A nanobody against a bacterial anti-sigma factor antagonist

The nanobody covers a patch on this bacterial anti-sigma factor antagonist made of the end of a helix, neighbouring loops and the C-terminal tail.

Target sequence: MFTKEMKDDVTIIKINQDRLDAVVAPDLKTELLLSVDNGVTNVLIDLSAVNYADSSGLGALLFGLRQLKNLGGQLKLLGANNRVMSLIKIARLEKHLPNFEEKETALKSFHADV

Starting nanobody: QVQLVESGGGLVQAGGSLRLSCAASGSTFRIVKMGWYRQAPGKERELVAAINIIVGNTYYADSVKGRFTISRDNAKNTVYLQMNSLKPEDTAVYYCAAKLRDEDGRYWGQGTQVTVSS

Predicted structure:
């Protein structure tokens, strides 16, 4: 369901499902809680394989964002398509869930500068 | 409001060590990250090291990895930068910075000069 790797103090969680929906959302929330409990503060969610998301999927992303912000951390998206980004824009969350097209650019954005 | 005061800068010979301190005061409970930036003459200010003061995760610029260590003392609201094996290219004004929860900007100290002679 998910592939995890760590690079440059960023935990990358790739969703290997076509849909980020009510079937996937509980498992994503659990994965994020486990990461937070292990001291992870910077998470990149790779949505490049995801073609569709619904409000349950968005809720899981917001859950992760809230958990990470409580620890001074960040959550960012990689490769979200136009359908997924439209859901985020309708919810007026595009500034809170920044989406990147390229992995290296996303990884660099986590450095504390900034 | 948060105020940051750096100390520990000075003149040191290459190969030597210095320890910088940054004490925070004011609404310090809102601070989530602290770090050190430096600015050499004619150059842009660059991040050197940072620490998440809640969980302890650290970041270092490649130019200082293995030589510099950032640490924290949350009881004193202070972070430290231990600088070892100093080189003339480390010469700069070093600035402490703090990032607060739910704010976009940073709070800056006034800076402390570090000069490394050959």
């Amino acid at each position: 369901m998910f592939t995890k790797e760590m690079k440059d103090d960023v935990t990358i969680i790739k969703i290997n499902q076509d849909r980020l929906d009510a079937v996937v959302a509980p498992d994503l929330k659990t994965e994020l809680l486990l990461s937070v409990d292990n001291g992870v503060t910077n998470v990149l969610i790779d949505l490049s394989a995801v073609n569709y998301a619904d409000s349950s999927g968005l809720g899981a992303l917001l859950f992760g964002l809230r958990q990470l912000k409580n620890l001074g951390g960040q959550l960012k998206l990689l490769g979200a398509n136009n359908r997924v980004m439209s859901l985020i824009k309708i919810a007026r969350l595009e500034k809170h869930l920044p989406n990147f097209e390229e992995k290296e650019t996303a990884l660099k954005s986590f450095h504390a500068d900034v | 409001q948060v105020q940051l005061v750096e100390s520990g800068g000075g003149l040191v010979q290459a190969g030597g060590s210095l320890r910088l301190s940054c004490a925070a005061s004011g609404s310090t409970f809102r601070i989530v990250k602290m770090g050190w930036y430096r600015q050499a003459p004619g150059k842009e200010r660059e991040l050197v090291a940072a620490i998440n003061i809640i969980v302890g995760n650290t970041y270092y610029a490649d130019s200082v990895k293995g030589r510099f260590t950032i640490s924290r003392d949350n009881a004193k609201n202070t972070v430290y930068l231990q600088m070892n094996s100093l080189k003339p290219e480390d010469t700069a004004v070093y600035y402490c910075a703090a990032k607060l929860r739910d704010e976009d900007g940073r709070y800056w100290g006034q800076g402390t000069q570090v000069t490394v002679s050959s």

Numbering runs sequentially along each chain, without an antibody scheme. The binder's CDR2 lies against target Gly39, Thr41, Leu71 and His111, CDR1 meets Gly72, and CDR3 reaches Lys69, Asn70 and the terminal Val114. All structures and changes in binding described here are computed, not measured. Each mutant is compared with the working design, the best so far.

The first replacement is Arg106→Leu in CDR3, where arginine packs against target Val114 and hydrogen-bonds to its backbone. Predicted binding is stronger, and this becomes the working design. Leucine only grazes Val114, so the contacts do not explain the gain.

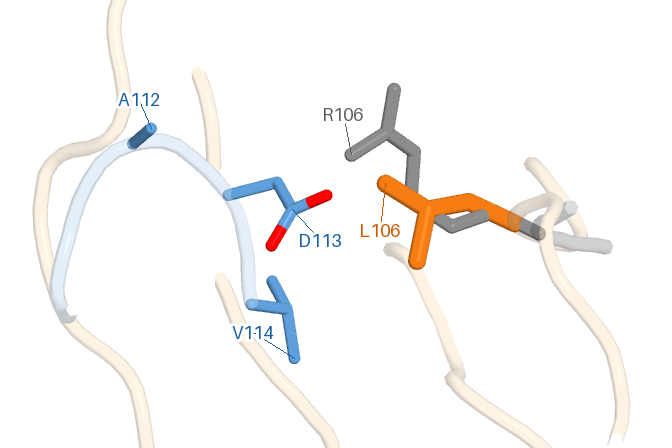
Arg106→Leu beside target Ala112, Asp113 and Val114, with the old side chain gray, the new one orange and the target's residues blue. Each close-up shows one of several predicted models, with close polar atoms joined by dashes; only those that persist from model to model count as bonds in the text.

Asn57→Ser shortens a CDR2 side chain that hydrogen-bonds to target Thr41. Predicted binding hardly changes, and asparagine stays. Serine makes no lasting contact, suggesting that this bond contributes little here.

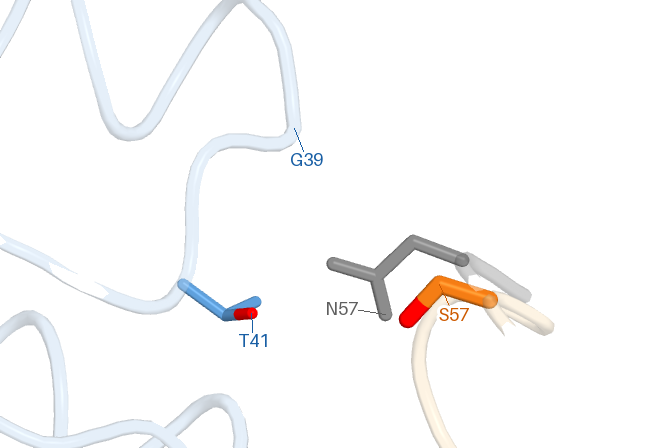
Asn57→Ser near target Gly39 and Thr41.

Val55→Leu enlarges a CDR2 residue resting on target Thr41 and Leu71. The mutant underperforms badly in silico and is dropped. No reliable binding arrangement emerges; perhaps the longer side chain cannot fit where valine does.

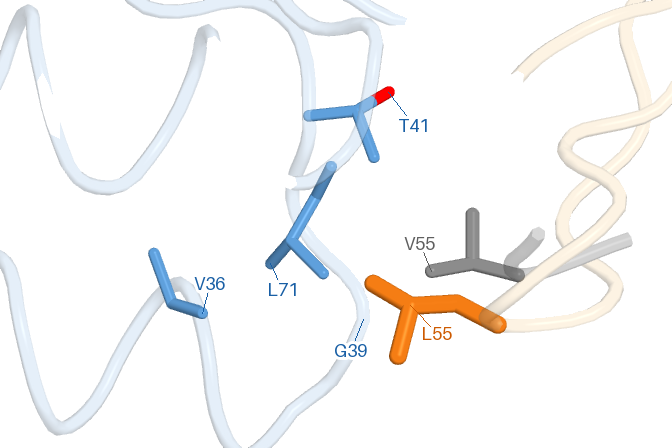
Val55→Leu with target Val36, Gly39, Thr41 and Leu71.

In CDR1, Lys33→Ile replaces a lysine that hydrogen-bonds to the backbone of target Gly72 and lies against Val114. Predicted binding is much weaker, so lysine remains. The complex cannot be modelled with confidence, possibly because isoleucine lacks lysine's reach and charged tip.

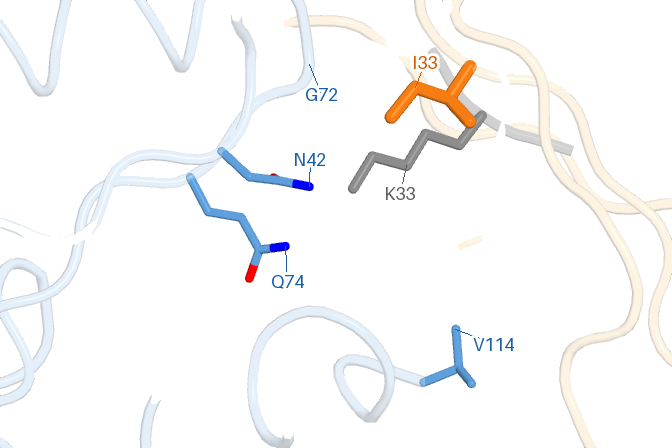
Lys33→Ile among target Asn42, Gly72, Gln74 and Val114.

Lys99→Arg alters a CDR3 residue that just brushes target Val114. This mutant outperforms the working design in silico and takes its place. Arginine packs against Val114 and hydrogen-bonds to its backbone, while binder Val55 gains contact with target Gly39. The broad, positive guanidinium group probably suits the oxygens at the chain's end.

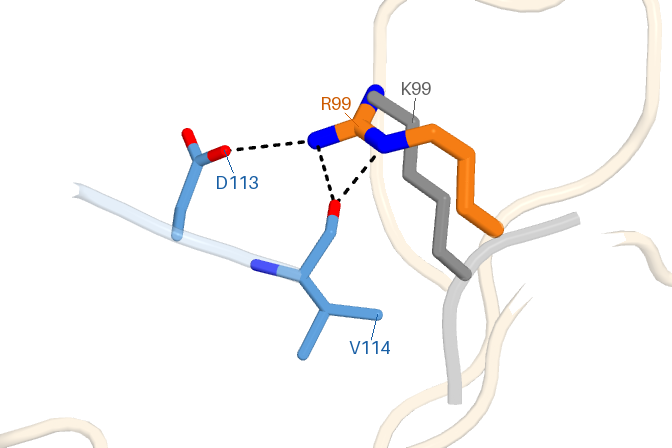
Arg replacing Lys99 beside target Asp113 and Val114.

Asn52→Trp puts a large ring in CDR2, where asparagine hydrogen-bonds to the backbone of target Leu71. Predicted binding is far weaker, and the replacement is discarded. Tryptophan packs and hydrogen-bonds with target Thr41 and Gly72, but binder Leu47 loses target Asp113 and binder Asn57 loses its bond to Thr41. The bulk seems to displace its neighbours.

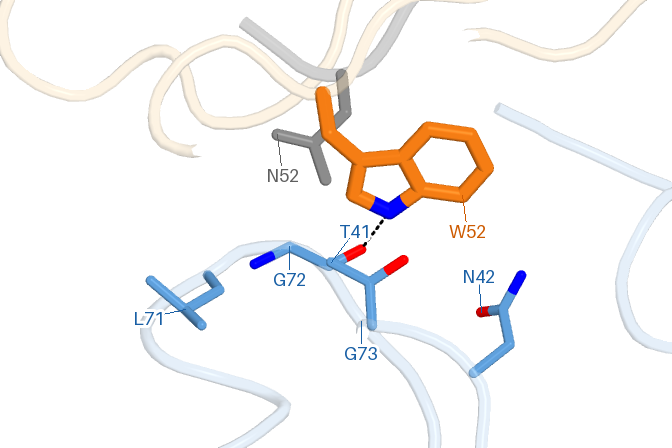
Asn52→Trp with target Thr41, Asn42, Leu71, Gly72 and Gly73.

Tyr59→Phe removes the hydroxyl from a CDR2 ring lying against target His111. The two perform about equally in silico, and tyrosine is retained. Phenylalanine keeps the contact, although binder Lys33 loses its bond to target Gly72. The hydroxyl appears dispensable.

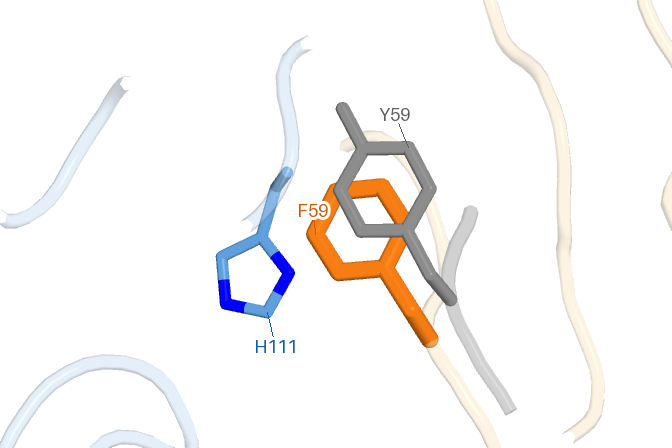
Tyr59→Phe against target His111.

Lys33→Leu returns to the lysine touching target Gly72 and Val114. The mutant underperforms severely in silico and is set aside. As with isoleucine, no trustworthy complex emerges, suggesting that a purely hydrocarbon side chain is unsuitable however it branches.

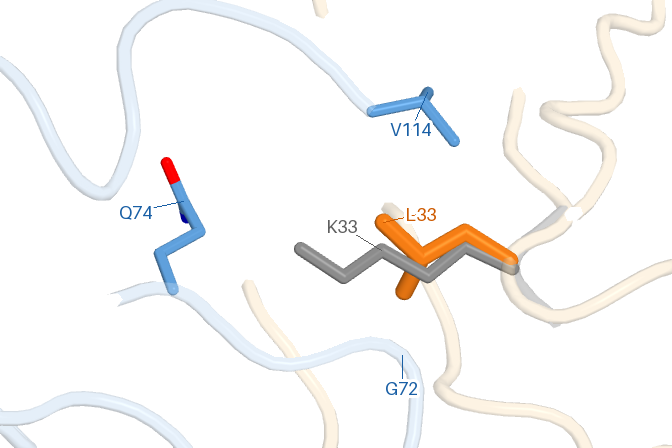
Lys33→Leu laid onto the earlier design's pose, with target Gly72, Gln74 and Val114.

Met34→Phe changes a CDR1 residue that scarcely reaches target Val114. Predicted binding is weaker, so methionine stays. Phenylalanine is equally peripheral, while binder Lys33 and Leu47 gain packing on target Gly72 and Val114, respectively. These contacts do not account for the loss; this position usually faces the nanobody's core, which a ring might strain.

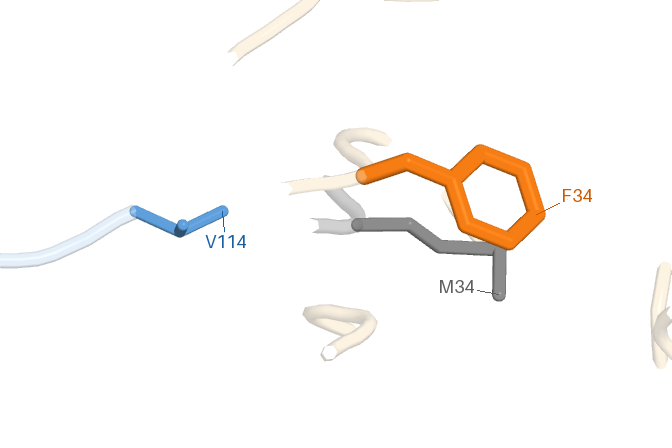
Met34→Phe near target Val114.

Asn52→Thr again replaces the asparagine bonded to the backbone of target Leu71. Predicted binding is much stronger, and threonine is carried forward. It only lightly touches target Thr41, Leu71 and Gly72, and binder Lys33 and Arg101 lose their bonds to the backbone of target Gly72 and Asn70. A compact residue may let CDR2 settle better, though the contacts do not show why.

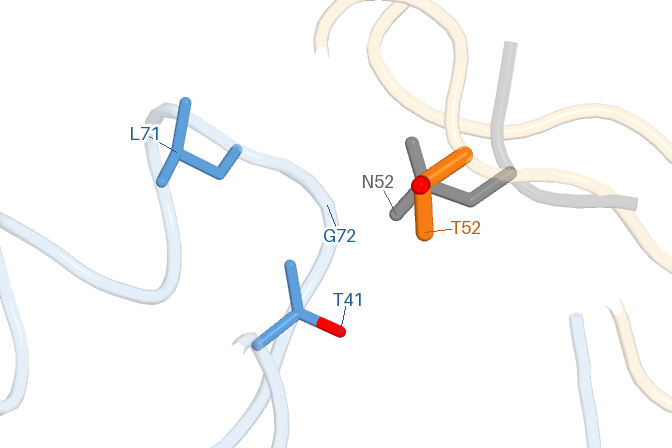
Asn52→Thr facing target Thr41, Leu71 and Gly72.

Arg101→Leu replaces a CDR3 arginine that now merely skims target Asn70. The mutant outperforms in silico and becomes the working design. Leucine sits loosely by target Arg66, Lys69 and Asn70. Removing a positive charge beside that basic stretch of helix plausibly relieves repulsion.

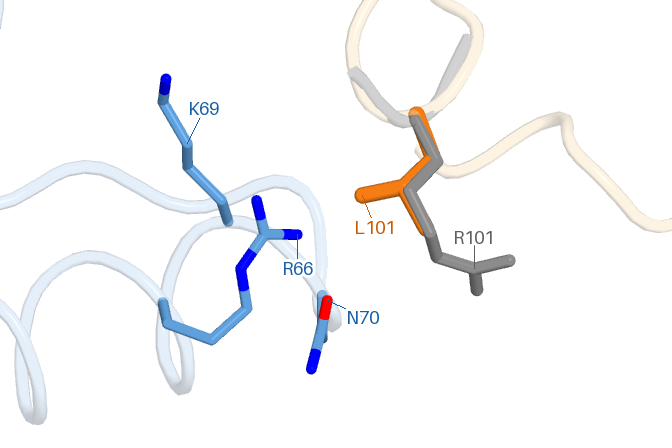
Arg101→Leu alongside target Arg66, Lys69 and Asn70.

Asn57→Thr alters the asparagine that at this stage hydrogen-bonds to both target Thr41 and the Gly39 backbone. Weaker binding is predicted, and asparagine is kept. Threonine hardly reaches either partner. Since serine was tolerated earlier, either the branching fits poorly or the amide matters more now that it also holds Gly39.

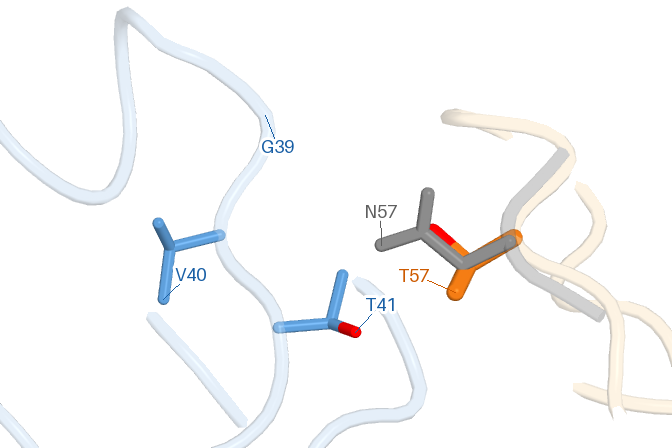
Asn57→Thr by target Gly39, Val40 and Thr41.

Arg99→Glu reverses the charge of the residue packed and hydrogen-bonded against target Val114. The mutant falls far behind in silico and is rejected. Glutamate makes only glancing contact, and binder Tyr37 and Leu47 lose their hold on target Asp113, though binder Lys33 regains its bond to target Gly72. The acidic tail probably repels another carboxylate.

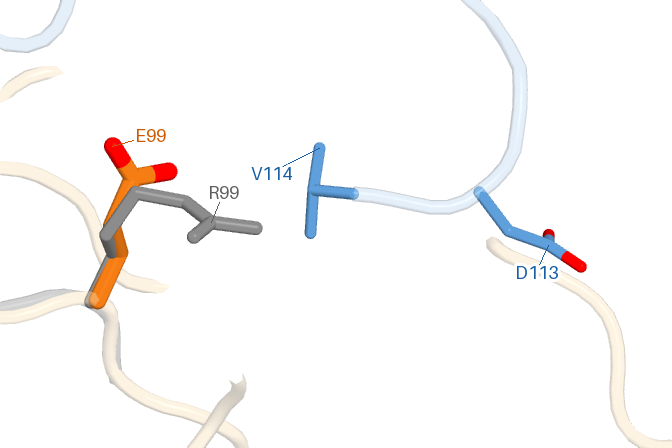
Arg99→Glu near target Asp113 and Val114.

Val55→Ser puts a small polar residue where valine packs against target Gly39, Thr41 and Leu71. Predicted binding is much weaker, and valine stays. The model finds no dependable placement. Taken with the leucine result, this suggests that the spot needs both valine's size and its hydrophobicity.

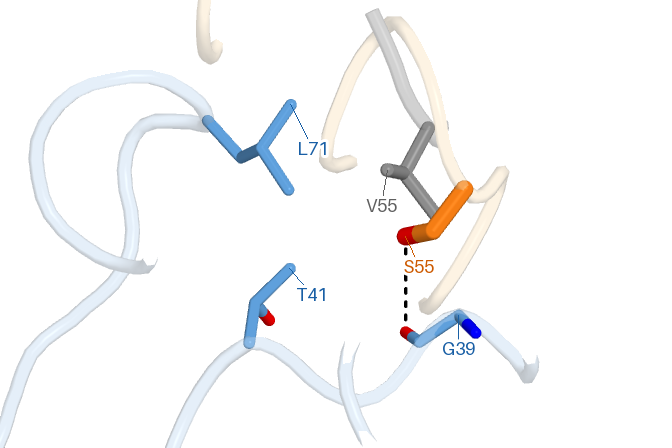
Val55→Ser with target Gly39, Thr41 and Leu71.

Thr52→Asn restores the original residue where threonine lightly touches target Thr41, Leu71 and Gly72. It underperforms in silico, so threonine remains. The bond to the Leu71 backbone returns, but binder Val55 loses its packing on Leu71 and binder Asn57 its bond to target Gly39. That restored bond apparently comes at the expense of the rest of CDR2.

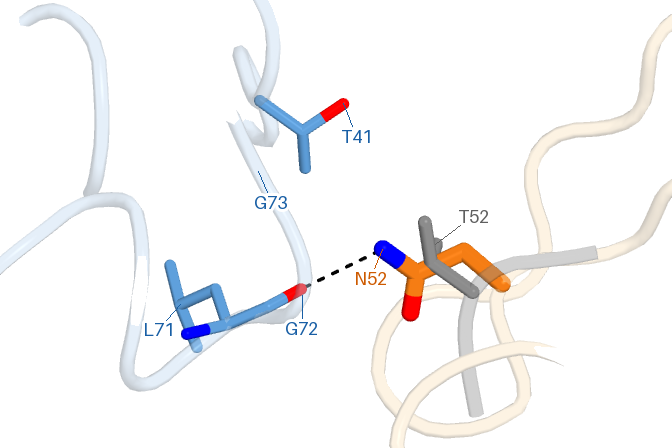
Thr52→Asn beside target Thr41, Leu71, Gly72 and Gly73.

Lys33→Arg keeps the charge of a lysine now resting on target Val114. Predicted binding is essentially unchanged, and lysine is retained. Arginine packs against target Gly72 and Val114 and hydrogen-bonds to their backbones. Binder Arg99 gains a salt bridge to target Asp113, while binder Tyr37 trades its hydrogen bond to Asp113 for packing. Either long, basic residue seems to serve.

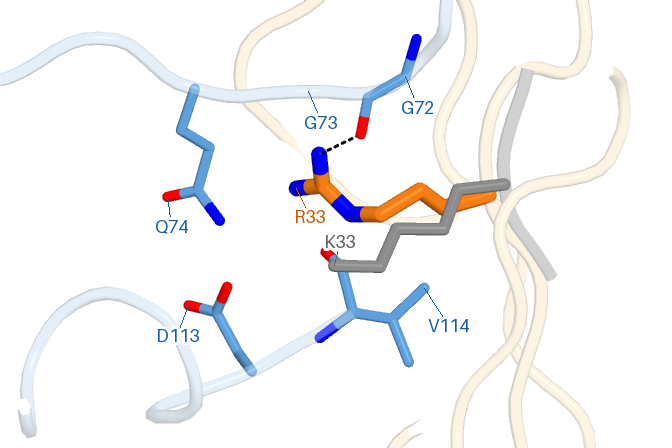
Lys33→Arg among target Gly72, Gly73, Gln74, Asp113 and Val114.

The best design overall carries Asn52→Thr, Lys99→Arg, Arg101→Leu and Arg106→Leu. Its interface is modelled with confidence, and its predicted binding is much stronger than that of the starting nanobody.

Final nanobody: QVQLVESGGGLVQAGGSLRLSCAASGSTFRIVKMGWYRQAPGKERELVAAITIIVGNTYYADSVKGRFTISRDNAKNTVYLQMNSLKPEDTAVYYCAARLLDEDGLYWGQGTQVTVSS

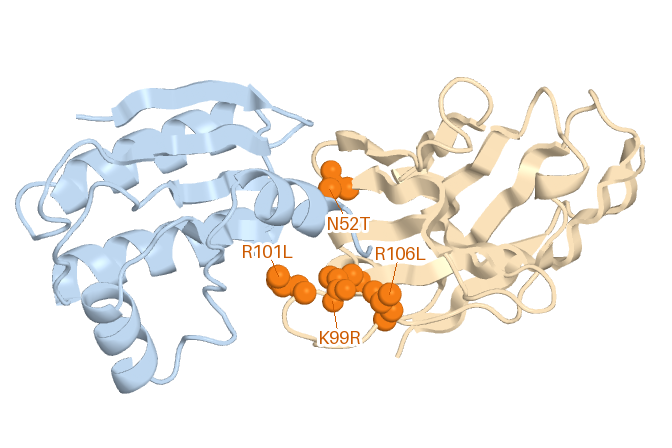
The whole final complex, with the target pale blue, the binder pale orange and the side chains that differ from the start as orange spheres.

At the target's Asp113–Val114 tail, the predictions favor lysine or arginine at binder position 33 and arginine at 99, with leucine preferred to arginine at 106. Framework Tyr37 and Leu47 also hold this tail. Around target Gly39, Thr41 and Leu71, they favor valine at binder 55, compact threonine at 52 and asparagine at 57, although serine was tolerated there earlier. Binder Val32 and Ile54, never varied, rest on target Gly72 and Leu71, and either tyrosine or phenylalanine at 59 suits target His111. Beside the basic helix, leucine is preferred to arginine at binder 101, while neighbouring Asp102 pairs with target Arg66.

The predictions argue against an acid at binder 99, aliphatic residues at 33, large rings at 34 or 52, threonine at 57, and a longer or polar residue at 55. They favor a good fit of whole loops over extra hydrogen bonds from any one side chain.